The target is the ApaG protein of Plesiomonas: MQEPTEQARVAVSVEVQPAYVEAQSAPELARFVFTYTVTLHNQSALTLQLRRRYWLLTDANGQQTDIEGEGVVGEQPVLAPGSCYRYTSGTVLPTPVGTLQGHYLMSTPDGHTYQVPIPVFRLAIPHLIQ

The starting binder is a nanobody (VHH): QVQLQESGGGLVQPGGSLRLSCAASGSIFSILSMGWYRQAPGKQRELVAAILSSGTTGYADSVKGRFTISRDNAKNTVYLQMNSLKPEDTAVYYCTALRAVDLGLYWGQGTQVTVSS

The predicted pose of the binder on its target:
Amino acid sequence: MQEPTEQARVAVSVEVQPAYVEAQSAPELARFVFTYTVTLHNQSALTLQLRRRYWLLTDANGQQTDIEGEGVVGEQPVLAPGSCYRYTSGTVLPTPVGTLQGHYLMSTPDGHTYQVPIPVFRLAIPHLIQ
Amino acid sequence: QVQLQESGGGLVQPGGSLRLSCAASGSIFSILSMGWYRQAPGKQRELVAAILSSGTTGYADSVKGRFTISRDNAKNTVYLQMNSLKPEDTAVYYCTALRAVDLGLYWGQGTQVTVSS
């Protein structure tokens, strides 16, 4: 690690654990349902409130779907410096593999906004590559 | 919570057509998929058509080429156009919606489709 930068002072890490949901999927009708569990860790010195989410879903055919909305799972959590927030939500693909990526829009109490990137991660049914 | 209101069922001769409608209301912004299940007397429910939030559609082999699912986003309504109906299509048809937040599968009350010669 590196010199501190302006981004390091507002740093929020995003970790995502996806899982396939067999019970709600119907592969014969091209419906592949996944959960993703997100852990946000506010590593900055700022109090940040998650305001909006943006996701880009890409299927195995390269078709992309934009998903945008206020908050996550009906909440706009406030993350104090050093705190964590975890939530789980779902998504659907028409193919057995694809990717998700995106960002959150977060704000400070004084109204400054920051985009927090979500690194791309893979969605895949189990045992696809045995 | 999602409320689903079906309409369009009825009695039709073999070879005929029907269009089912399903209007969705309530917490509809996080719907991942809508679809139609059917259940014939003495049989298990089966998913016959689905449309994903992306617009991608899928069909059971028994209805491919005869049934078409479509969506009108302005009315929050999905349709099932059923052509070339056969007696084996006789069933109660249920509209369903799958929500992202709880992965809950929500069901309408069902509408009867009867195809009789």

The site combines target strands, including V33, T35 and G90 to V92, with nearby loop residues such as L29, R31 and P94. All three of the nanobody's binding loops (CDRs) reach it. Numbering runs sequentially along each chain rather than following an antibody scheme. All structures and binding effects here are computed, and none has been checked by experiment. Each variant is compared with the baseline, the best design so far.

What does T56I do alongside a second mutation, in T56->I + G58->S? In CDR2, T56 rests on target P94, while G58 grazes target L29. Predicted affinity falls sharply. The model cannot place the variant reliably, so there are no new contacts to explain the loss.

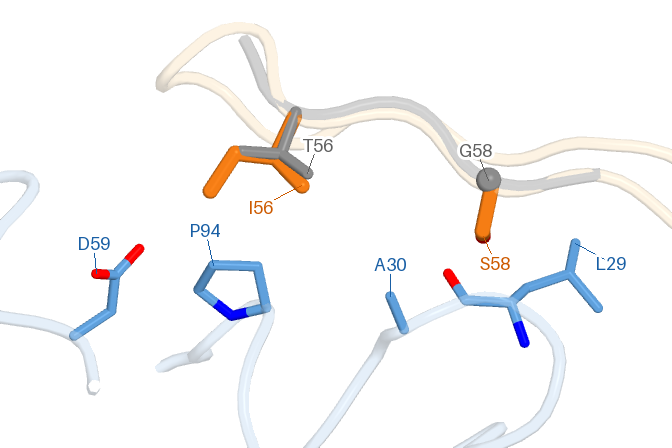
T56->I + G58->S laid onto the earlier pose near target L29 and P94, with old side chains gray, new ones orange and target residues blue. These views use one predicted model apiece and draw its polar contacts as dashes; the text goes by what most predictions agree on, which may be fewer bonds.

How does S30->F + L52->I + A100->T fare? S30 in CDR1 brushes target R53, L52 in CDR2 lies against target R31, V92 and P94, and A100 in CDR3 sits on target G90, hydrogen-bonding backbone to backbone. The result is a large predicted loss. F30 and I52 keep the same partners, but T100 trades the backbone pairing for a side-chain bond to G90's backbone, and binder L103 leaves target V33. The broken pairing is one possible cause.

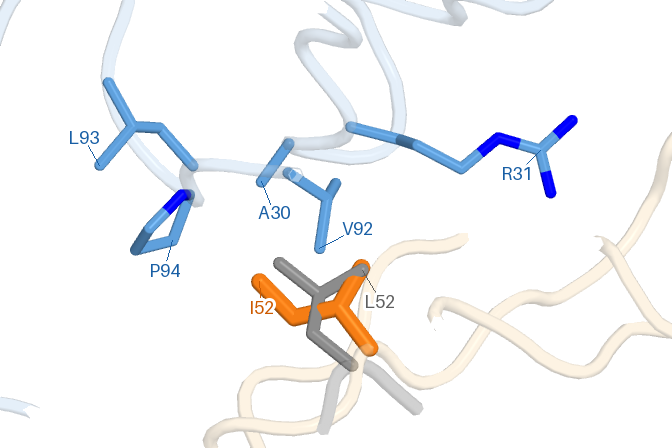
L52->I beside target R31, V92 and P94.

What about S54->T alone? This CDR2 serine only skims target T65. Predicted affinity rises, and the variant becomes the baseline. T54 lightly touches target L57, V92 and P94 as well as T65, so its extra methyl group probably adds a little nonpolar contact while the hydroxyl is preserved.

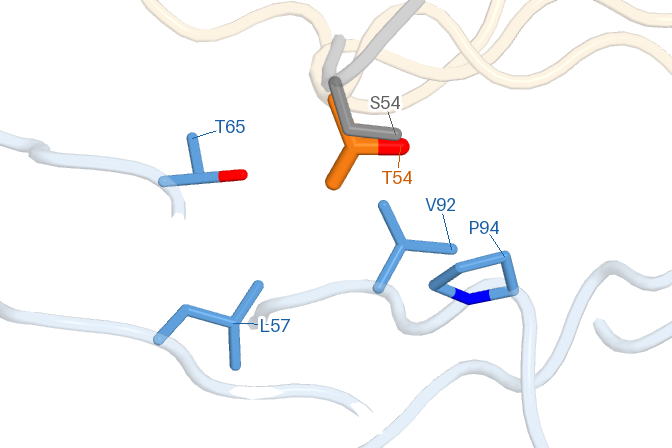
S54->T among target L57, T65, V92 and P94.

Is there room for G58->K + Y59->W? G58 grazes target L29, and its neighbor Y59 brushes target E28 and L29. This is a much poorer predicted binder, with no dependable pose. Both side chains grow and may crowd that target loop, though their effects cannot be separated.

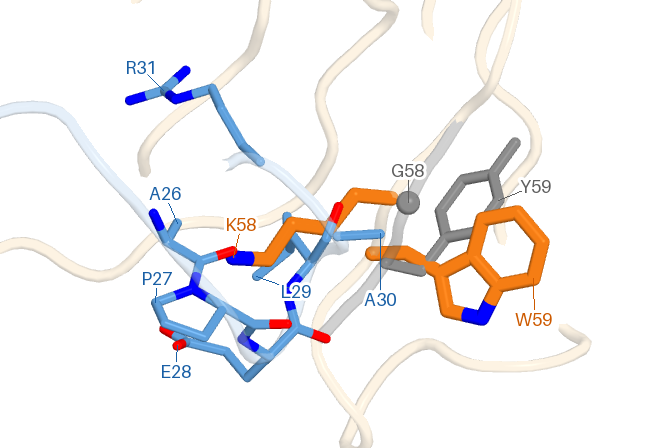
G58->K + Y59->W laid onto the earlier pose beside target E28 and L29.

What follows from L32->T + S33->L + L52->Y? In CDR1, L32 covers target G90, T91 and V92, and S33 hydrogen-bonds to target R31; L52 contacts R31, V92 and P94. The set is predicted to weaken binding greatly, and its placement is uncertain. Leucine cannot make serine's side-chain hydrogen bond, and both original leucines are replaced, so several causes are plausible.

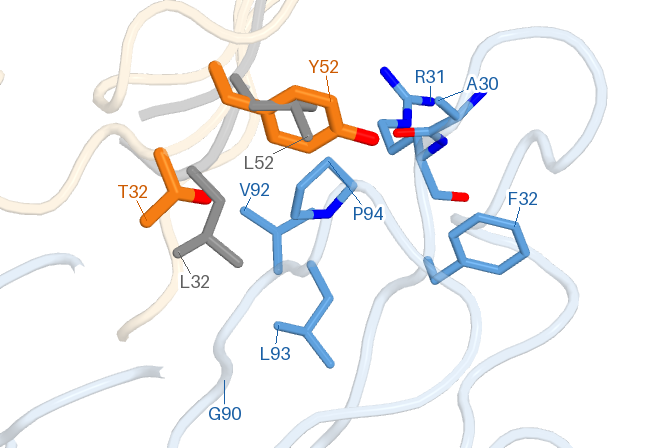
L32->T and L52->Y laid onto the earlier pose near target R31, G90, V92 and P94.

How does CDR2 respond to L52->I + T54->K + Y59->F? L52 lies on target R31, V92 and P94, while T54 lightly meets the patch around target T65 and Y59 skims target E28 and L29. Predicted affinity falls steeply, and no trustworthy pose emerges. Lysine may suit the largely nonpolar patch poorly, but the other mutations could equally be responsible.

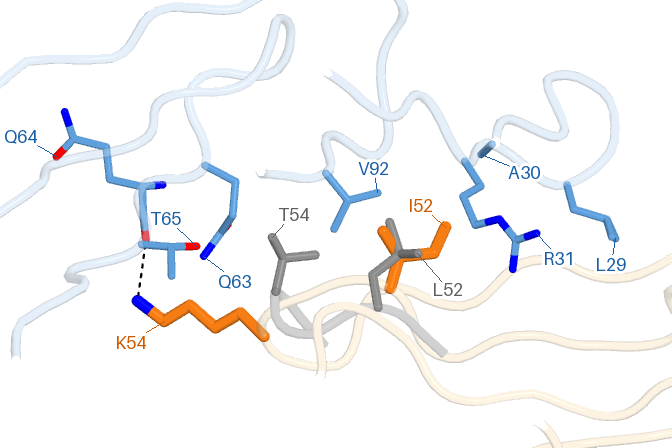
L52->I and T54->K near target R31, T65 and V92.

What happens with L32->R + L52->M? These leucines share target V92, with L32 extending to G90 and T91, and L52 to R31 and P94. A large predicted loss follows, without a settled pose. A charge against this uncharged stretch of strand could be costly, as could methionine's different shape.

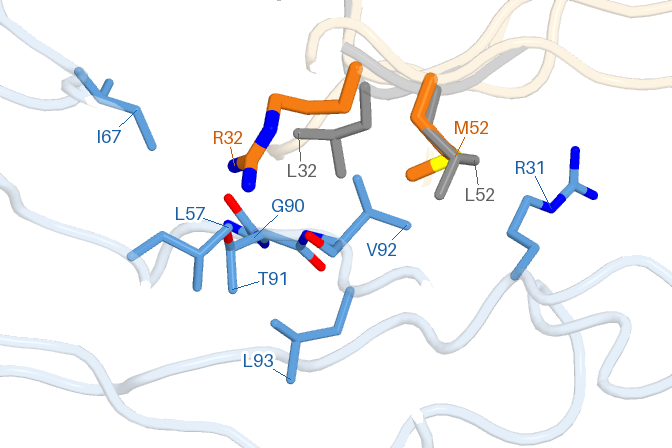
L32->R + L52->M laid onto the earlier pose near target R31 and G90 to V92.

And L32->A + G58->S? L32 spans target G90 to V92, whereas G58 hardly meets target L29. The variant is a far poorer predicted binder and cannot be positioned with confidence. Alanine presumably gives up much of leucine's nonpolar contact, though losing glycine's flexibility may also matter.

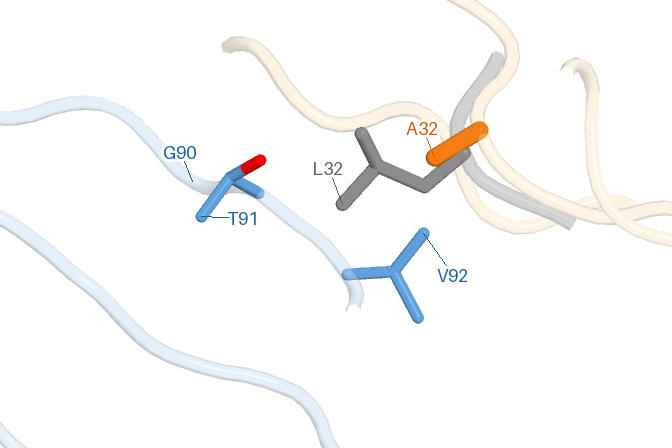
L32->A laid onto the earlier pose over target G90, T91 and V92.

What does T56->I do by itself? The threonine sits against target P94. Predicted affinity falls sharply. I56 still contacts P94, so the contacts do not explain the loss; the position may prefer something smaller or more polar. This mutation could account for the earlier result with G58->S.

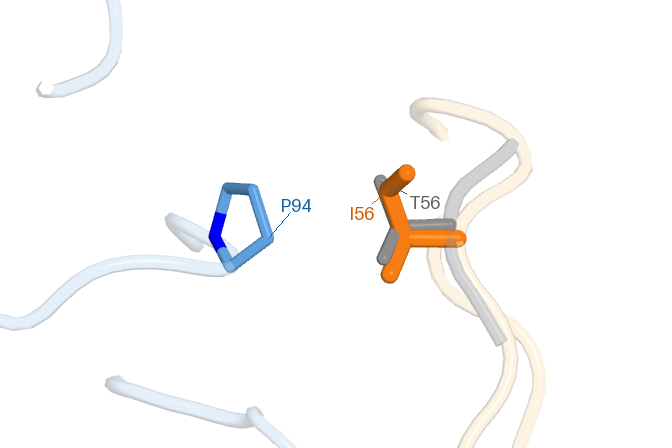
T56->I next to target P94.

How does an aromatic ring fare in L103->F? This CDR3 leucine nestles against target V21 and T35, and its backbone hydrogen-bonds to target Q24. The change is predicted to weaken binding substantially. F103 keeps Q24 and T35 but leaves V21 for target V33, S89 and G90, while binder A100 loses its backbone bond to G90. The ring probably intrudes on that pairing.

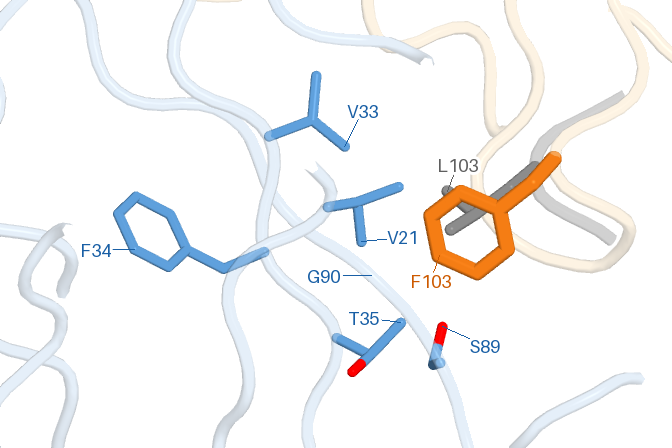
L103->F among target V21, V33, T35, S89 and G90.

What comes of T56->V + Y59->M + L98->V? T56 contacts target P94, Y59 grazes target E28 and L29, and L98 in CDR3 lies on target Q24 and V33. The predicted loss is large, and the pose is unresolved. Valine, like isoleucine, removes the hydroxyl at 56, a suggestive parallel that this combination cannot confirm.

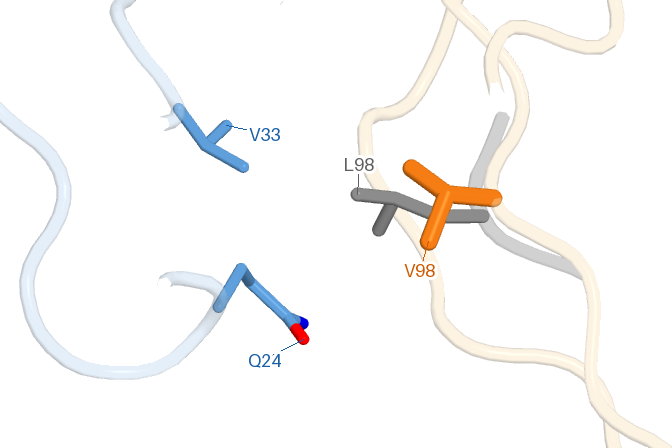
L98->V laid onto the earlier pose near target Q24 and V33.

What is the effect of G58->K + L103->I? G58 skims target L29, while L103 meets target V21, T35 and Q24. Predicted affinity falls a long way, with no reliable placement. Isoleucine branches closer to the backbone than leucine and may fit differently, but lysine at 58 also appeared in an earlier loss.

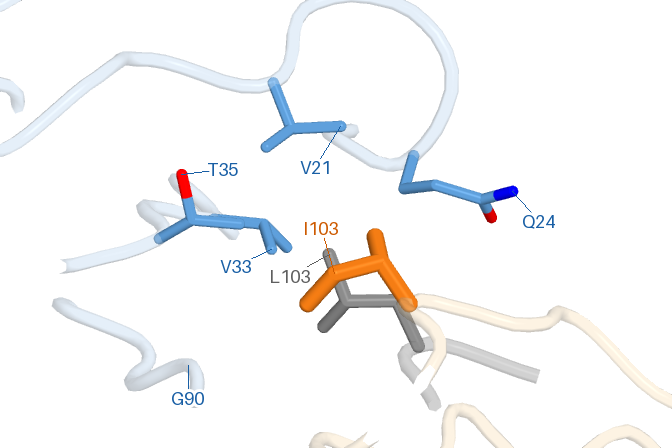
L103->I near target V21, Q24, V33 and T35.

How does the more polar F29->S + V101->E + L105->E compare? F29 in CDR1 has no consistent target contact; in CDR3, V101 brushes target T88 and S89, and L105 brushes target Q24. There is a predicted gain, and all three mutations enter the baseline. S29 still has no steady partner, E101 leans on target V73, and E105 forms a salt bridge with target R31. Binder A100 no longer nestles against target G90, nor L103 against V21. The new contacts plausibly outweigh those losses, although no mutation earns individual credit.

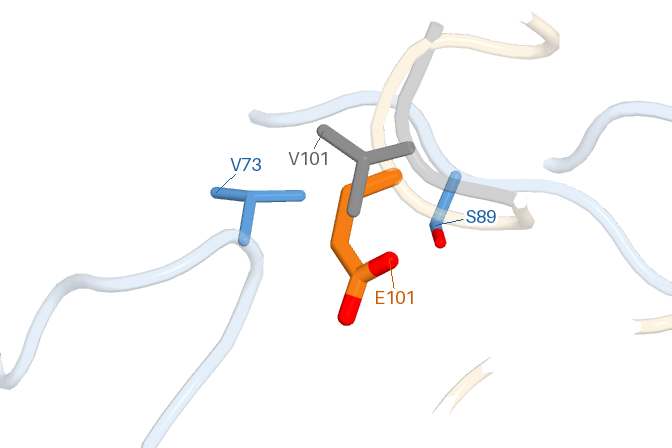
V101->E beside target V73 and S89.

What does S53->R change? This CDR2 serine makes only glancing contact with target V92. Predicted affinity is essentially unchanged, so the baseline keeps serine. The arginine reaches target I67 and binder L103 regains target V21, but those contacts may merely offset the cost of ordering a long, charged side chain.

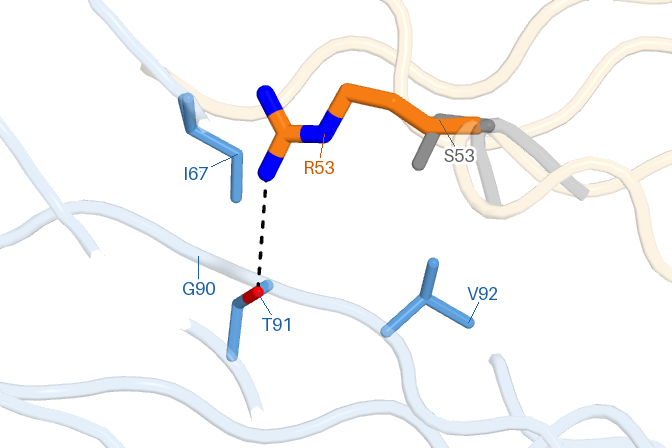
S53->R near target I67 and V92.

Where does A50->Y + G58->S + E101->V lead? A50 and G58 both graze target L29, and E101 rests on target V73. It gives a much poorer predicted binder with no convincing pose. Valine at 101 was tolerated in earlier baselines, so crowding near L29 is the likelier explanation.

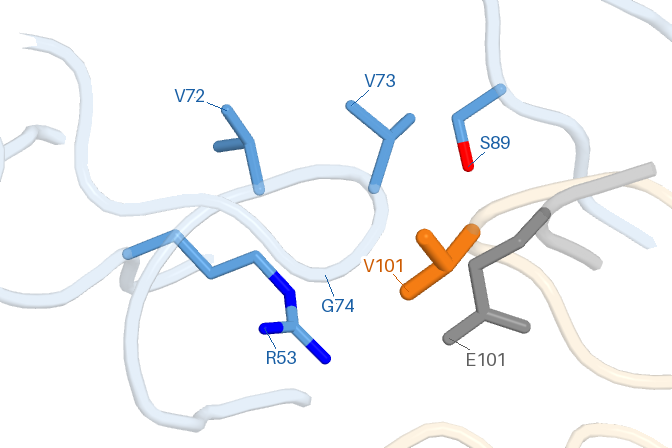
E101->V near target R53, V73 and S89.

What about T56->S + L98->I? T56 touches target P94, and L98 touches target Q24 and V33. The pair is predicted to strengthen binding and becomes the baseline. S56 keeps P94, I98 keeps only Q24, and binder E105 loses its salt bridge to target R31. These contacts do not explain the gain, though serine fits the idea that position 56 prefers a small, polar side chain.

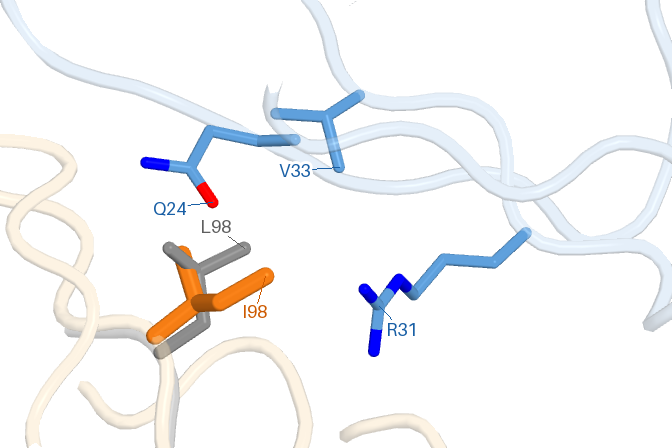
L98->I near target Q24, R31 and V33.

This is the best design overall, a far better predicted binder than the start, with a confidently modeled interface. It carries F29->S + S54->T + T56->S + L98->I + V101->E + L105->E: QVQLQESGGGLVQPGGSLRLSCAASGSISSILSMGWYRQAPGKQRELVAAILSTGSTGYADSVKGRFTISRDNAKNTVYLQMNSLKPEDTAVYYCTAIRAEDLGEYWGQGTQVTVSS

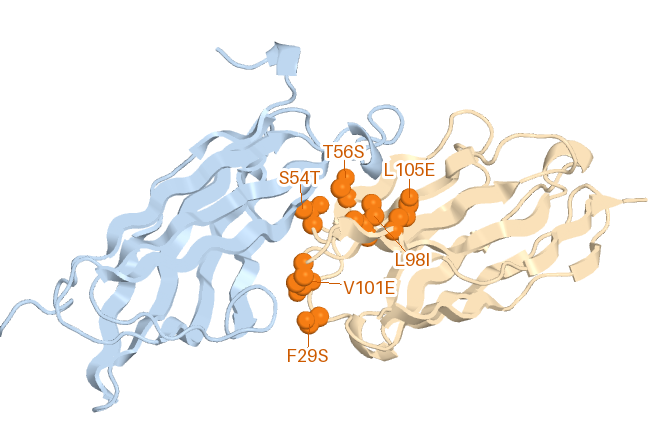
The whole final complex, with the target pale blue, the binder pale orange and side chains that differ from the start as orange spheres.

The predictions favor a nonpolar center of moderate-sized side chains: binder L32 on target G90 to V92, L52 on R31, V92 and P94, L47 on L29, and L103 on V21 and T35. Hydrogen bonds surround it, from binder S30 to target R53, S33 to R31, the L103 backbone to Q24, and the A100 backbone to S89 and G90.

At the edges, they favor threonine at binder position 54 and a small hydroxyl-bearing residue at 56, against target P94. I98 on target Q24 and E101 on target V73 are supported only in combination with other mutations, and the E105 salt bridge appears dispensable.

The clearest things to avoid are isoleucine at 56 and phenylalanine at 103. Every variant that replaces L32, L52, G58 or Y59 also brings a large predicted loss, but none of those positions is changed alone, so keeping them is a sensible precaution rather than an established requirement.